The target is a YukD superfamily protein from Clostridium.

Target sequence: MEKAVVIVKIEGTEEEYELEIPIDITVKEICAALNKALKFEDRDIKVSGYYIKTENPIGFLKGNDVLKKYGIANGSTIILI

Starting minibinder: QSLLERYIKLALKIMRRRLRQILSGDELKDVDDNIDVDVDEDDDVYTIYIVVNLPEGPFILFKFVVNKSTGEIELEVFFFRILRPRRRSQ

Folding the sequences together gives this model.
């Protein structure tokens, strides 16, 4: 499967989104897309753009890591940090 | 006009052509007001990210990698769908 339904959280905020995302994408690519789509700069939200934490499975991923290679699937949580 | 500006204009043209194949006429009307462009550069490539974030539709990432030496362009398109809008937590 090349897409998954995930929960996206932004560390340091109360925000939570349910998204269908591609999983054949790198961490820095998804961070770039979410930063623009969710208007982080307009809302003074500072995230690294290069690192994420995950749940289901628990993990810490870096910019060039491809999500599907690290077990991100339906029901995973991605935490922007 | 710089070389990067020419590639950004070309990327936008390619993106609009692709969007005409994907989006409805109503969605297309919102595109020009909802585009964000970001560029990364290293010694070898420009990487041009174009994010289209439609108010009630999908958001789409266009990734263009332009080889500075050859002018070759690779394109990847990534689709995101918001299933549940932002929730305020309790």

All structures and binding effects here are computed estimates that experiments would still have to confirm.

If you make P85->A and R86->K in this binder, predicted binding to the target goes up. Both sit in the binder's fourth strand. P85 only grazes the target's E16, whereas A85 rests against Y17. R86 lies along the target's E15 and Y17, forming a salt bridge with E15 but sitting near the like-charged R43. K86 instead makes a backbone hydrogen bond with E16. Proline fits poorly into regular strands, so removing it may help the two backbones pair, though neither mutation is tested alone. This variant becomes the parent sequence, the best design so far and the base for the next round.

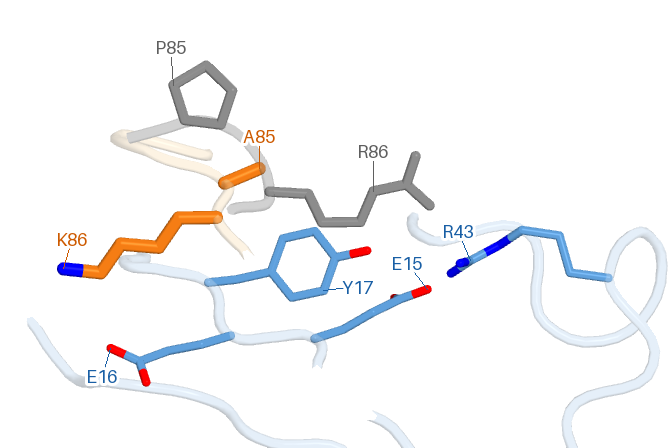
R86->K and P85->A near the target's E15, E16, Y17 and R43, with old side chains in gray, new ones in orange and target residues in blue. Throughout, dashed lines are the polar contacts of just the one model drawn; a bond that most other predictions lack is treated as absent in the text.

One would expect the E76->R variant, compared with the parent sequence, to bind more tightly. Earlier in the same strand, the binder's E76 places a negative charge near the target's E29. Arginine removes that pairing, forms a salt bridge with the target's D24 and hydrogen bonds to its backbone. Trading repulsion for attraction on an acidic patch likely explains the gain, and R76 is kept.

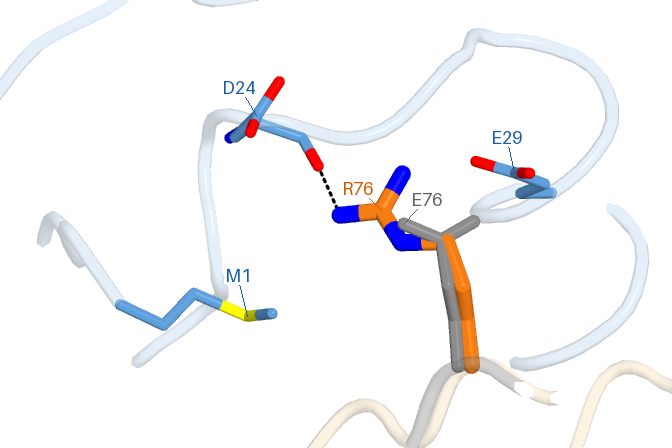
E76->R with the target's M1, D24 and E29.

In the next round, N53->I with L83->Y is predicted to reduce affinity sharply. In the parent sequence, N53 on the second strand hydrogen bonds to the backbone of the target's A37, while L83 nestles against the target's V5, E18 and L19. The variant cannot be placed reliably on the target. Isoleucine cannot make that side-chain hydrogen bond and tyrosine may be too bulky, so either could be responsible. Both are dropped.

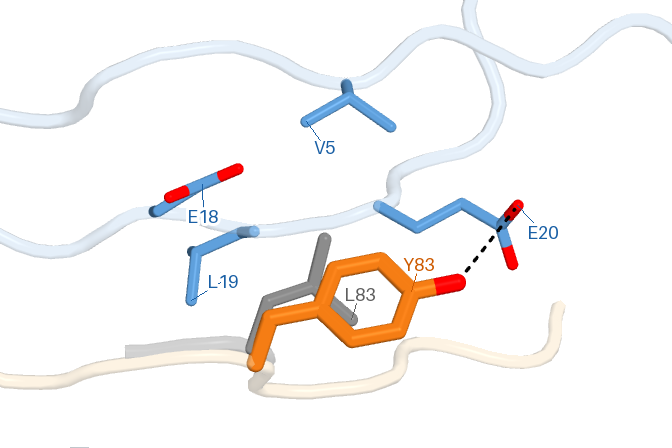
L83->Y with the target's V5, E18, L19 and E20.

Predicted binding strength for D40->S with F80->N is far lower than for the parent sequence. On the first strand, D40's salt bridge with the target's K28 becomes a hydrogen bond from serine. F80, on the fourth, fills a hydrophobic patch made of the target's I21, P22, I25, I30 and A33. Asparagine finds no lasting contact, and the binder docks differently. Losing the ring is the likelier cause, and neither mutation is kept.

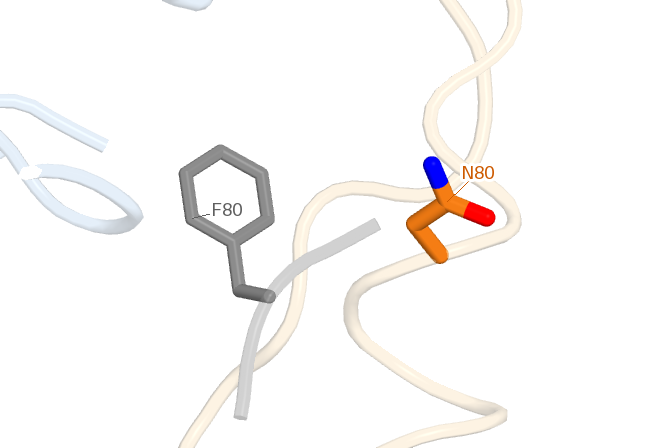
F80->N, with the old binder laid onto the new pose and no target residue near enough to draw.

If L83->N and R87->Y are made, the binder is predicted to bind much worse. Again, no reliable bound arrangement emerges. R87, in the tail loop, has no consistent partner in the parent sequence, which points suspicion at L83. Both a larger ring and a polar amide there have now accompanied large losses, suggesting that leucine's size and greasiness suit the target's V5 and L19. The parent sequence stays.

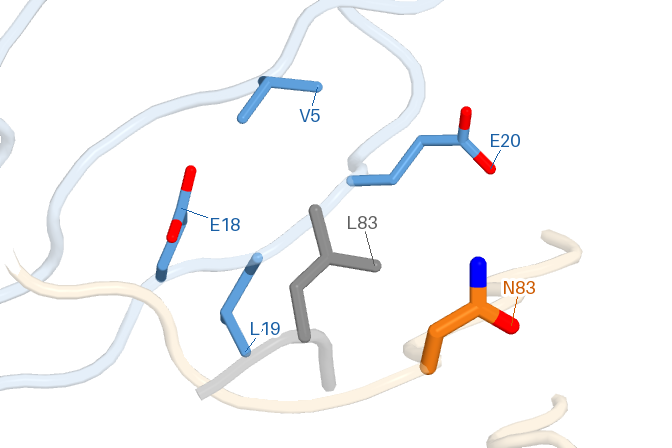
L83->N with the target's V5, E18, L19 and E20, the variant laid onto the earlier design's pose.

Make D36->S and L61->M, and modelled binding goes up. The binder's S36 still leans on the target's K36, though it gives up aspartate's salt bridge with K39. On the third strand, M61 keeps leucine's contacts with the target's E29 and A33 and also reaches A32, while the binder's V51 picks up A37. Flexible methionine may fit this alanine-rich helix face better, but the credit cannot be divided. Both mutations carry forward.

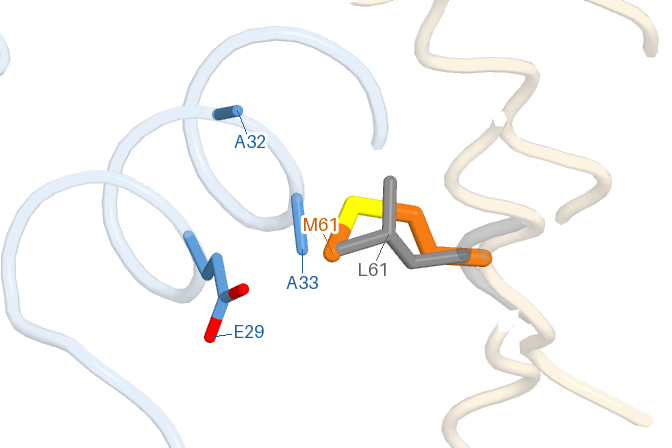
L61->M with the target's E29, A32 and A33.

One would expect a variant with Y49->D, R84->K and R87->N to bind far more weakly than the parent sequence. Y49, on the second strand, covers the target's E29 and A32. Aspartate loses that contact and brings a negative charge toward an acidic area. K84 keeps the backbone hydrogen bond with the target's E18 but loses arginine's salt bridge to it, and N87 only brushes the target's E15 and Y17. The binder's D40 also loses its salt bridge with K28. Several losses may add up here, and the variant is set aside.

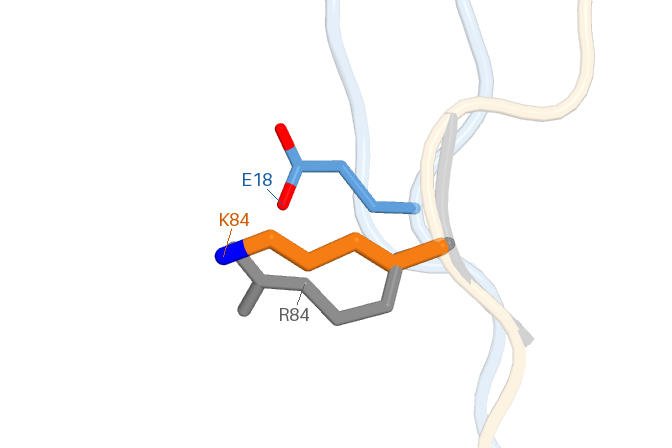
R84->K with the target's E18.

For the complex, combining F59->W, F79->S and R84->K is predicted to be strongly affinity-reducing. F59, on the third strand, sits against the target's A33, L34 and A37. The larger tryptophan reaches L19 but leaves A33. S79 hydrogen bonds to the target's K3, which phenylalanine only skims, and K84 again lacks the E18 salt bridge. R84->K is shared with the previous round, making it a suspect, though a poorly fitting W59 could also contribute. None is retained.

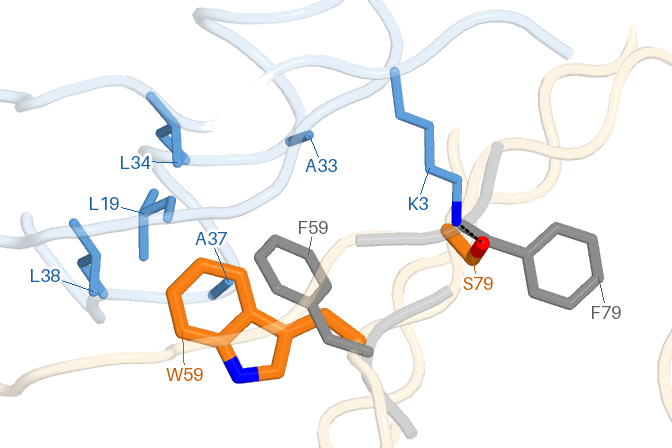
F59->W and F79->S with the target's K3, L19, A33, L34, A37 and L38.

With R76->F and F79->Y, computed binding strength falls far below that of the parent sequence. Y79 settles against the target's K3, but F76 loses arginine's salt bridge and hydrogen bond to D24 and hardly reaches E29. The binder's D38, Y49 and V51 also lose contacts along the target's helix. Given the earlier gain from R76, its removal is the more plausible cause. The parent sequence is unchanged.

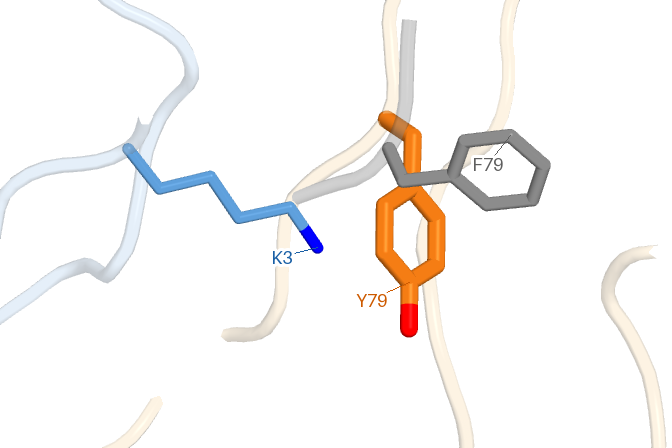
F79->Y with the target's K3.

If F79->W and A85->S are made, the binder is expected to bind about equally well. Like phenylalanine, W79 only skirts the target's K3, E20 and P22, and S85 keeps alanine's contact with Y17. Position 79 seems to lie at the rim, with room to spare, and serine seems small enough for position 85. With no clear gain, neither is adopted.

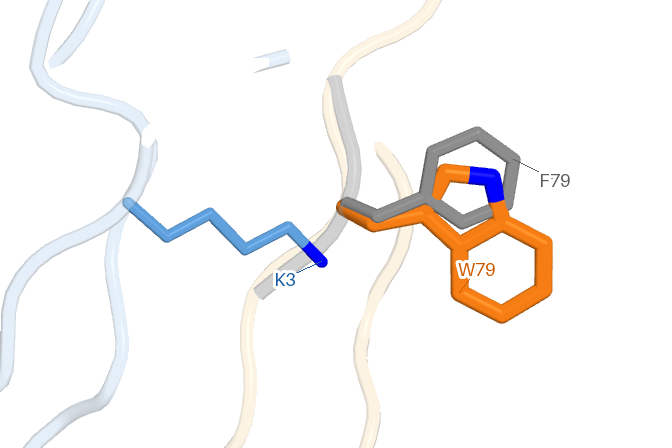
F79->W with the target's K3.

If you make V77->I, predicted binding drops steeply. Both side chains at this fourth-strand position make only glancing contact with the target's M1, and no interface contact is lost. The contacts do not explain this result. V77 stays.

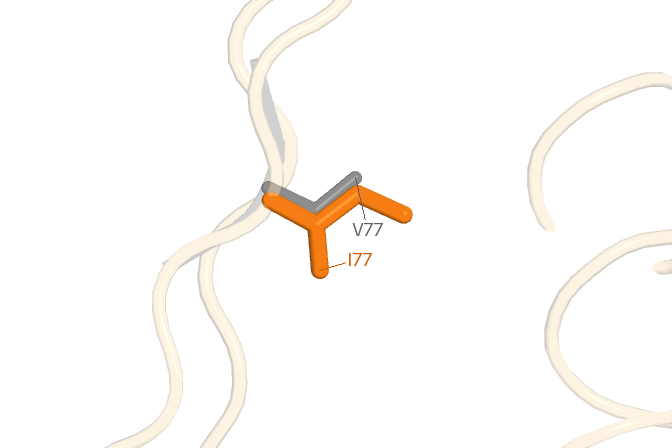
V77->I, with no target residue near enough to draw.

One would expect M61->S, K63->A and R87->G together to make binding much weaker. S61 is too short to cover the target's E29, A32 and A33 as methionine does, and A63 loses lysine's salt bridge with E29. G87 removes a positive charge near the target's R43 and lightly touches E14 and E15. The binder shifts, with D38 and D40 now pairing with the target's K36. Shortening both third-strand side chains probably loosens the modelled grip on the helix, and the variant is discarded.

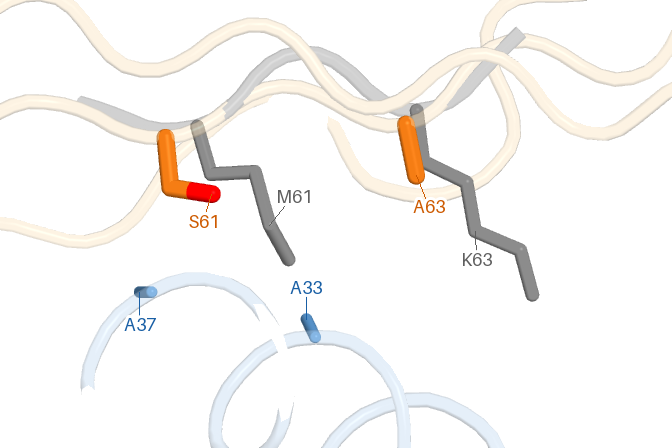
M61->S and K63->A with the target's A33 and A37, the old binder laid onto the new pose.

The F79->K and R87->G variant is predicted to be roughly affinity-neutral. K79 stays at the fringe of the target's K3, E20 and P22, and G87 again just grazes E14 and E15. The binder's R81 loses its salt bridge with E20 at no evident net cost. Since G87 is tolerated here, the previous round's loss more likely comes from positions 61 and 63. The parent sequence remains.

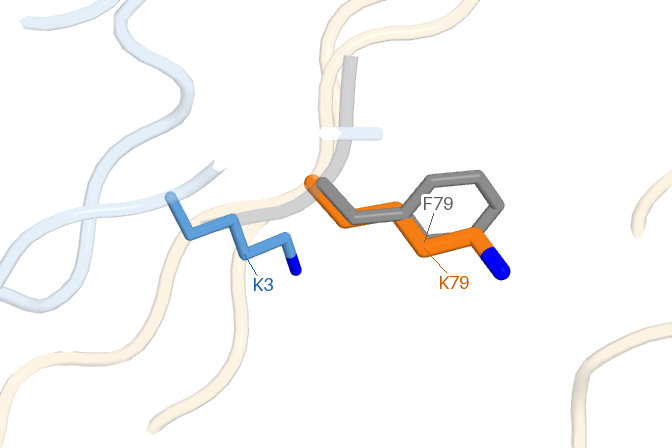
F79->K with the target's K3.

Binding strength for S36->W with R76->D is predicted to be far lower than for the parent sequence. The binder's W36 spreads across the target's K36 and K39, but D76 loses the links to D24 and returns a negative charge to that acidic neighborhood. The same helix contacts slip as with R76->F. This again suggests that arginine matters, although tryptophan may share the blame. Both mutations are left behind.

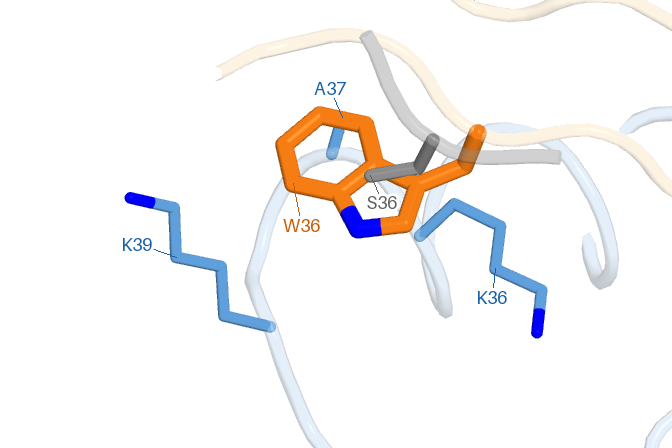
S36->W with the target's K36, A37 and K39.

If D38->N and F79->T are made, the binder is expected to bind worse. On the first strand, N38 still rests on the target's K36 but has no negative charge to complement it. T79 makes a backbone hydrogen bond to the target's K3, while the binder's Y49 loses E29 and R81 loses its E20 salt bridge. Those same losses are tolerated in the F79->K round, so the cause is unclear. Neither mutation is kept.

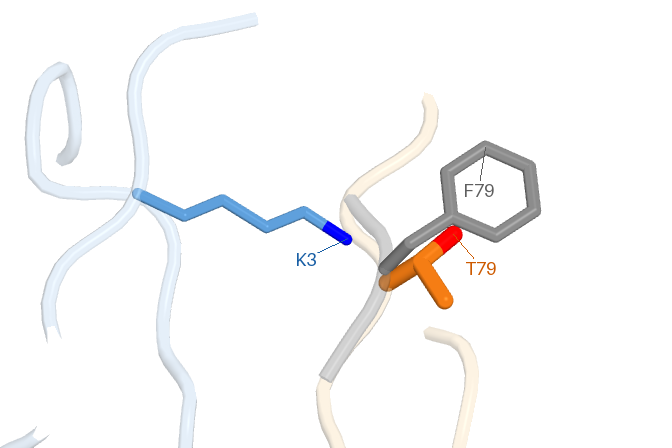
F79->T with the target's K3.

Make D38->G, R88->P and S89->L, and predicted binding goes up. G38 nearly lets go of the target's K36, but the binder's V37 gains a backbone hydrogen bond to that lysine, and S36 gains a hydrogen bond to K39. In the tail, P88 lies against the target's E14 where arginine has no stable partner, while L89, like serine, stays unengaged. Glycine may let the first strand settle closer, and proline may steady the tail. The gain comes despite R81 and R84 losing their salt bridges, so R84's bridge appears dispensable here. All three mutations enter the parent sequence.

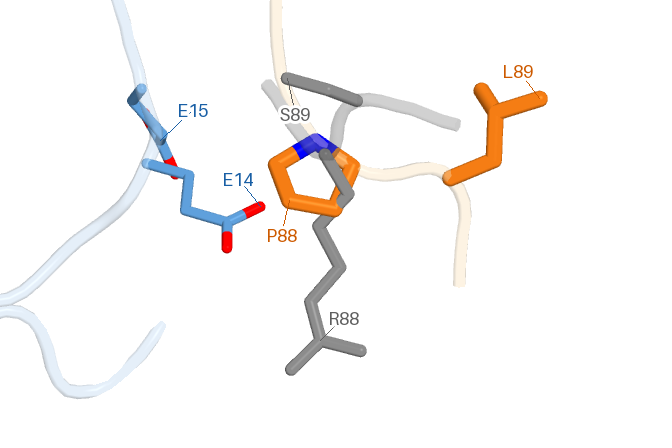
R88->P and S89->L with the target's E14 and E15.

One would expect D40->T, Y49->R and F78->W together to bind more weakly than this parent sequence. T40 loses the salt bridge with the target's K28, and R49 scarcely meets A32, which tyrosine covers. W78 keeps phenylalanine's contacts with the target's P22 and I25, adds E29 and hydrogen bonds to the backbone of D24. Meanwhile, the binder's R76 loses its hold on D24, so the larger ring may be displacing a useful neighbor. The variant is not taken forward.

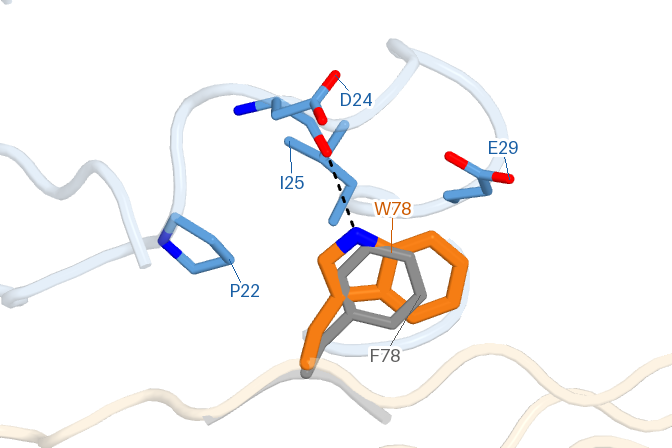
F78->W with the target's P22, D24, I25 and E29.

The best design overall carries D36->S, D38->G, L61->M, E76->R, P85->A, R86->K, R88->P and S89->L. It is predicted to bind far better than the starting design, with a confidently modelled interface.

Final sequence: QSLLERYIKLALKIMRRRLRQILSGDELKDVDDNISVGVDEDDDVYTIYIVVNLPEGPFIMFKFVVNKSTGEIELRVFFFRILRAKRPLQ

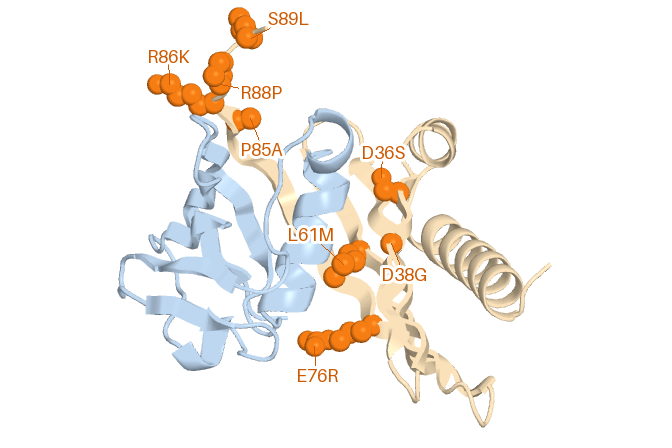
The final complex, with the target in pale blue, the binder in pale orange and side chains that differ from the start as orange spheres.

The predictions favor a binder that pairs a strand with the target's E16, E18 and E20, using the backbone of binder residues 81, 83, 84 and 86. A small alanine or serine suits position 85, and proline is favored only further out, at 88. Hydrophobic side chains carry much of the rest: F78 and F80 on the patch around the target's P22 and I25, L83 against V5 and L19, and Y49, V51, F59 and M61 along the helix bearing A32, A33 and A37.

Around that core, the predictions favor matched charges, most clearly the binder's R76 at the target's D24, along with K63 at E29 and D40 at K28. They also favor N53 bonding to the backbone of A37, and small residues at binder positions 36 and 38. Positions 79 and 87 accept some variety. The changes to avoid are an acid at 76, isoleucine at 77 and, judging from combined mutations, lysine at 84, small polar replacements for the hydrophobic core, or larger rings at 59, 78 and 83.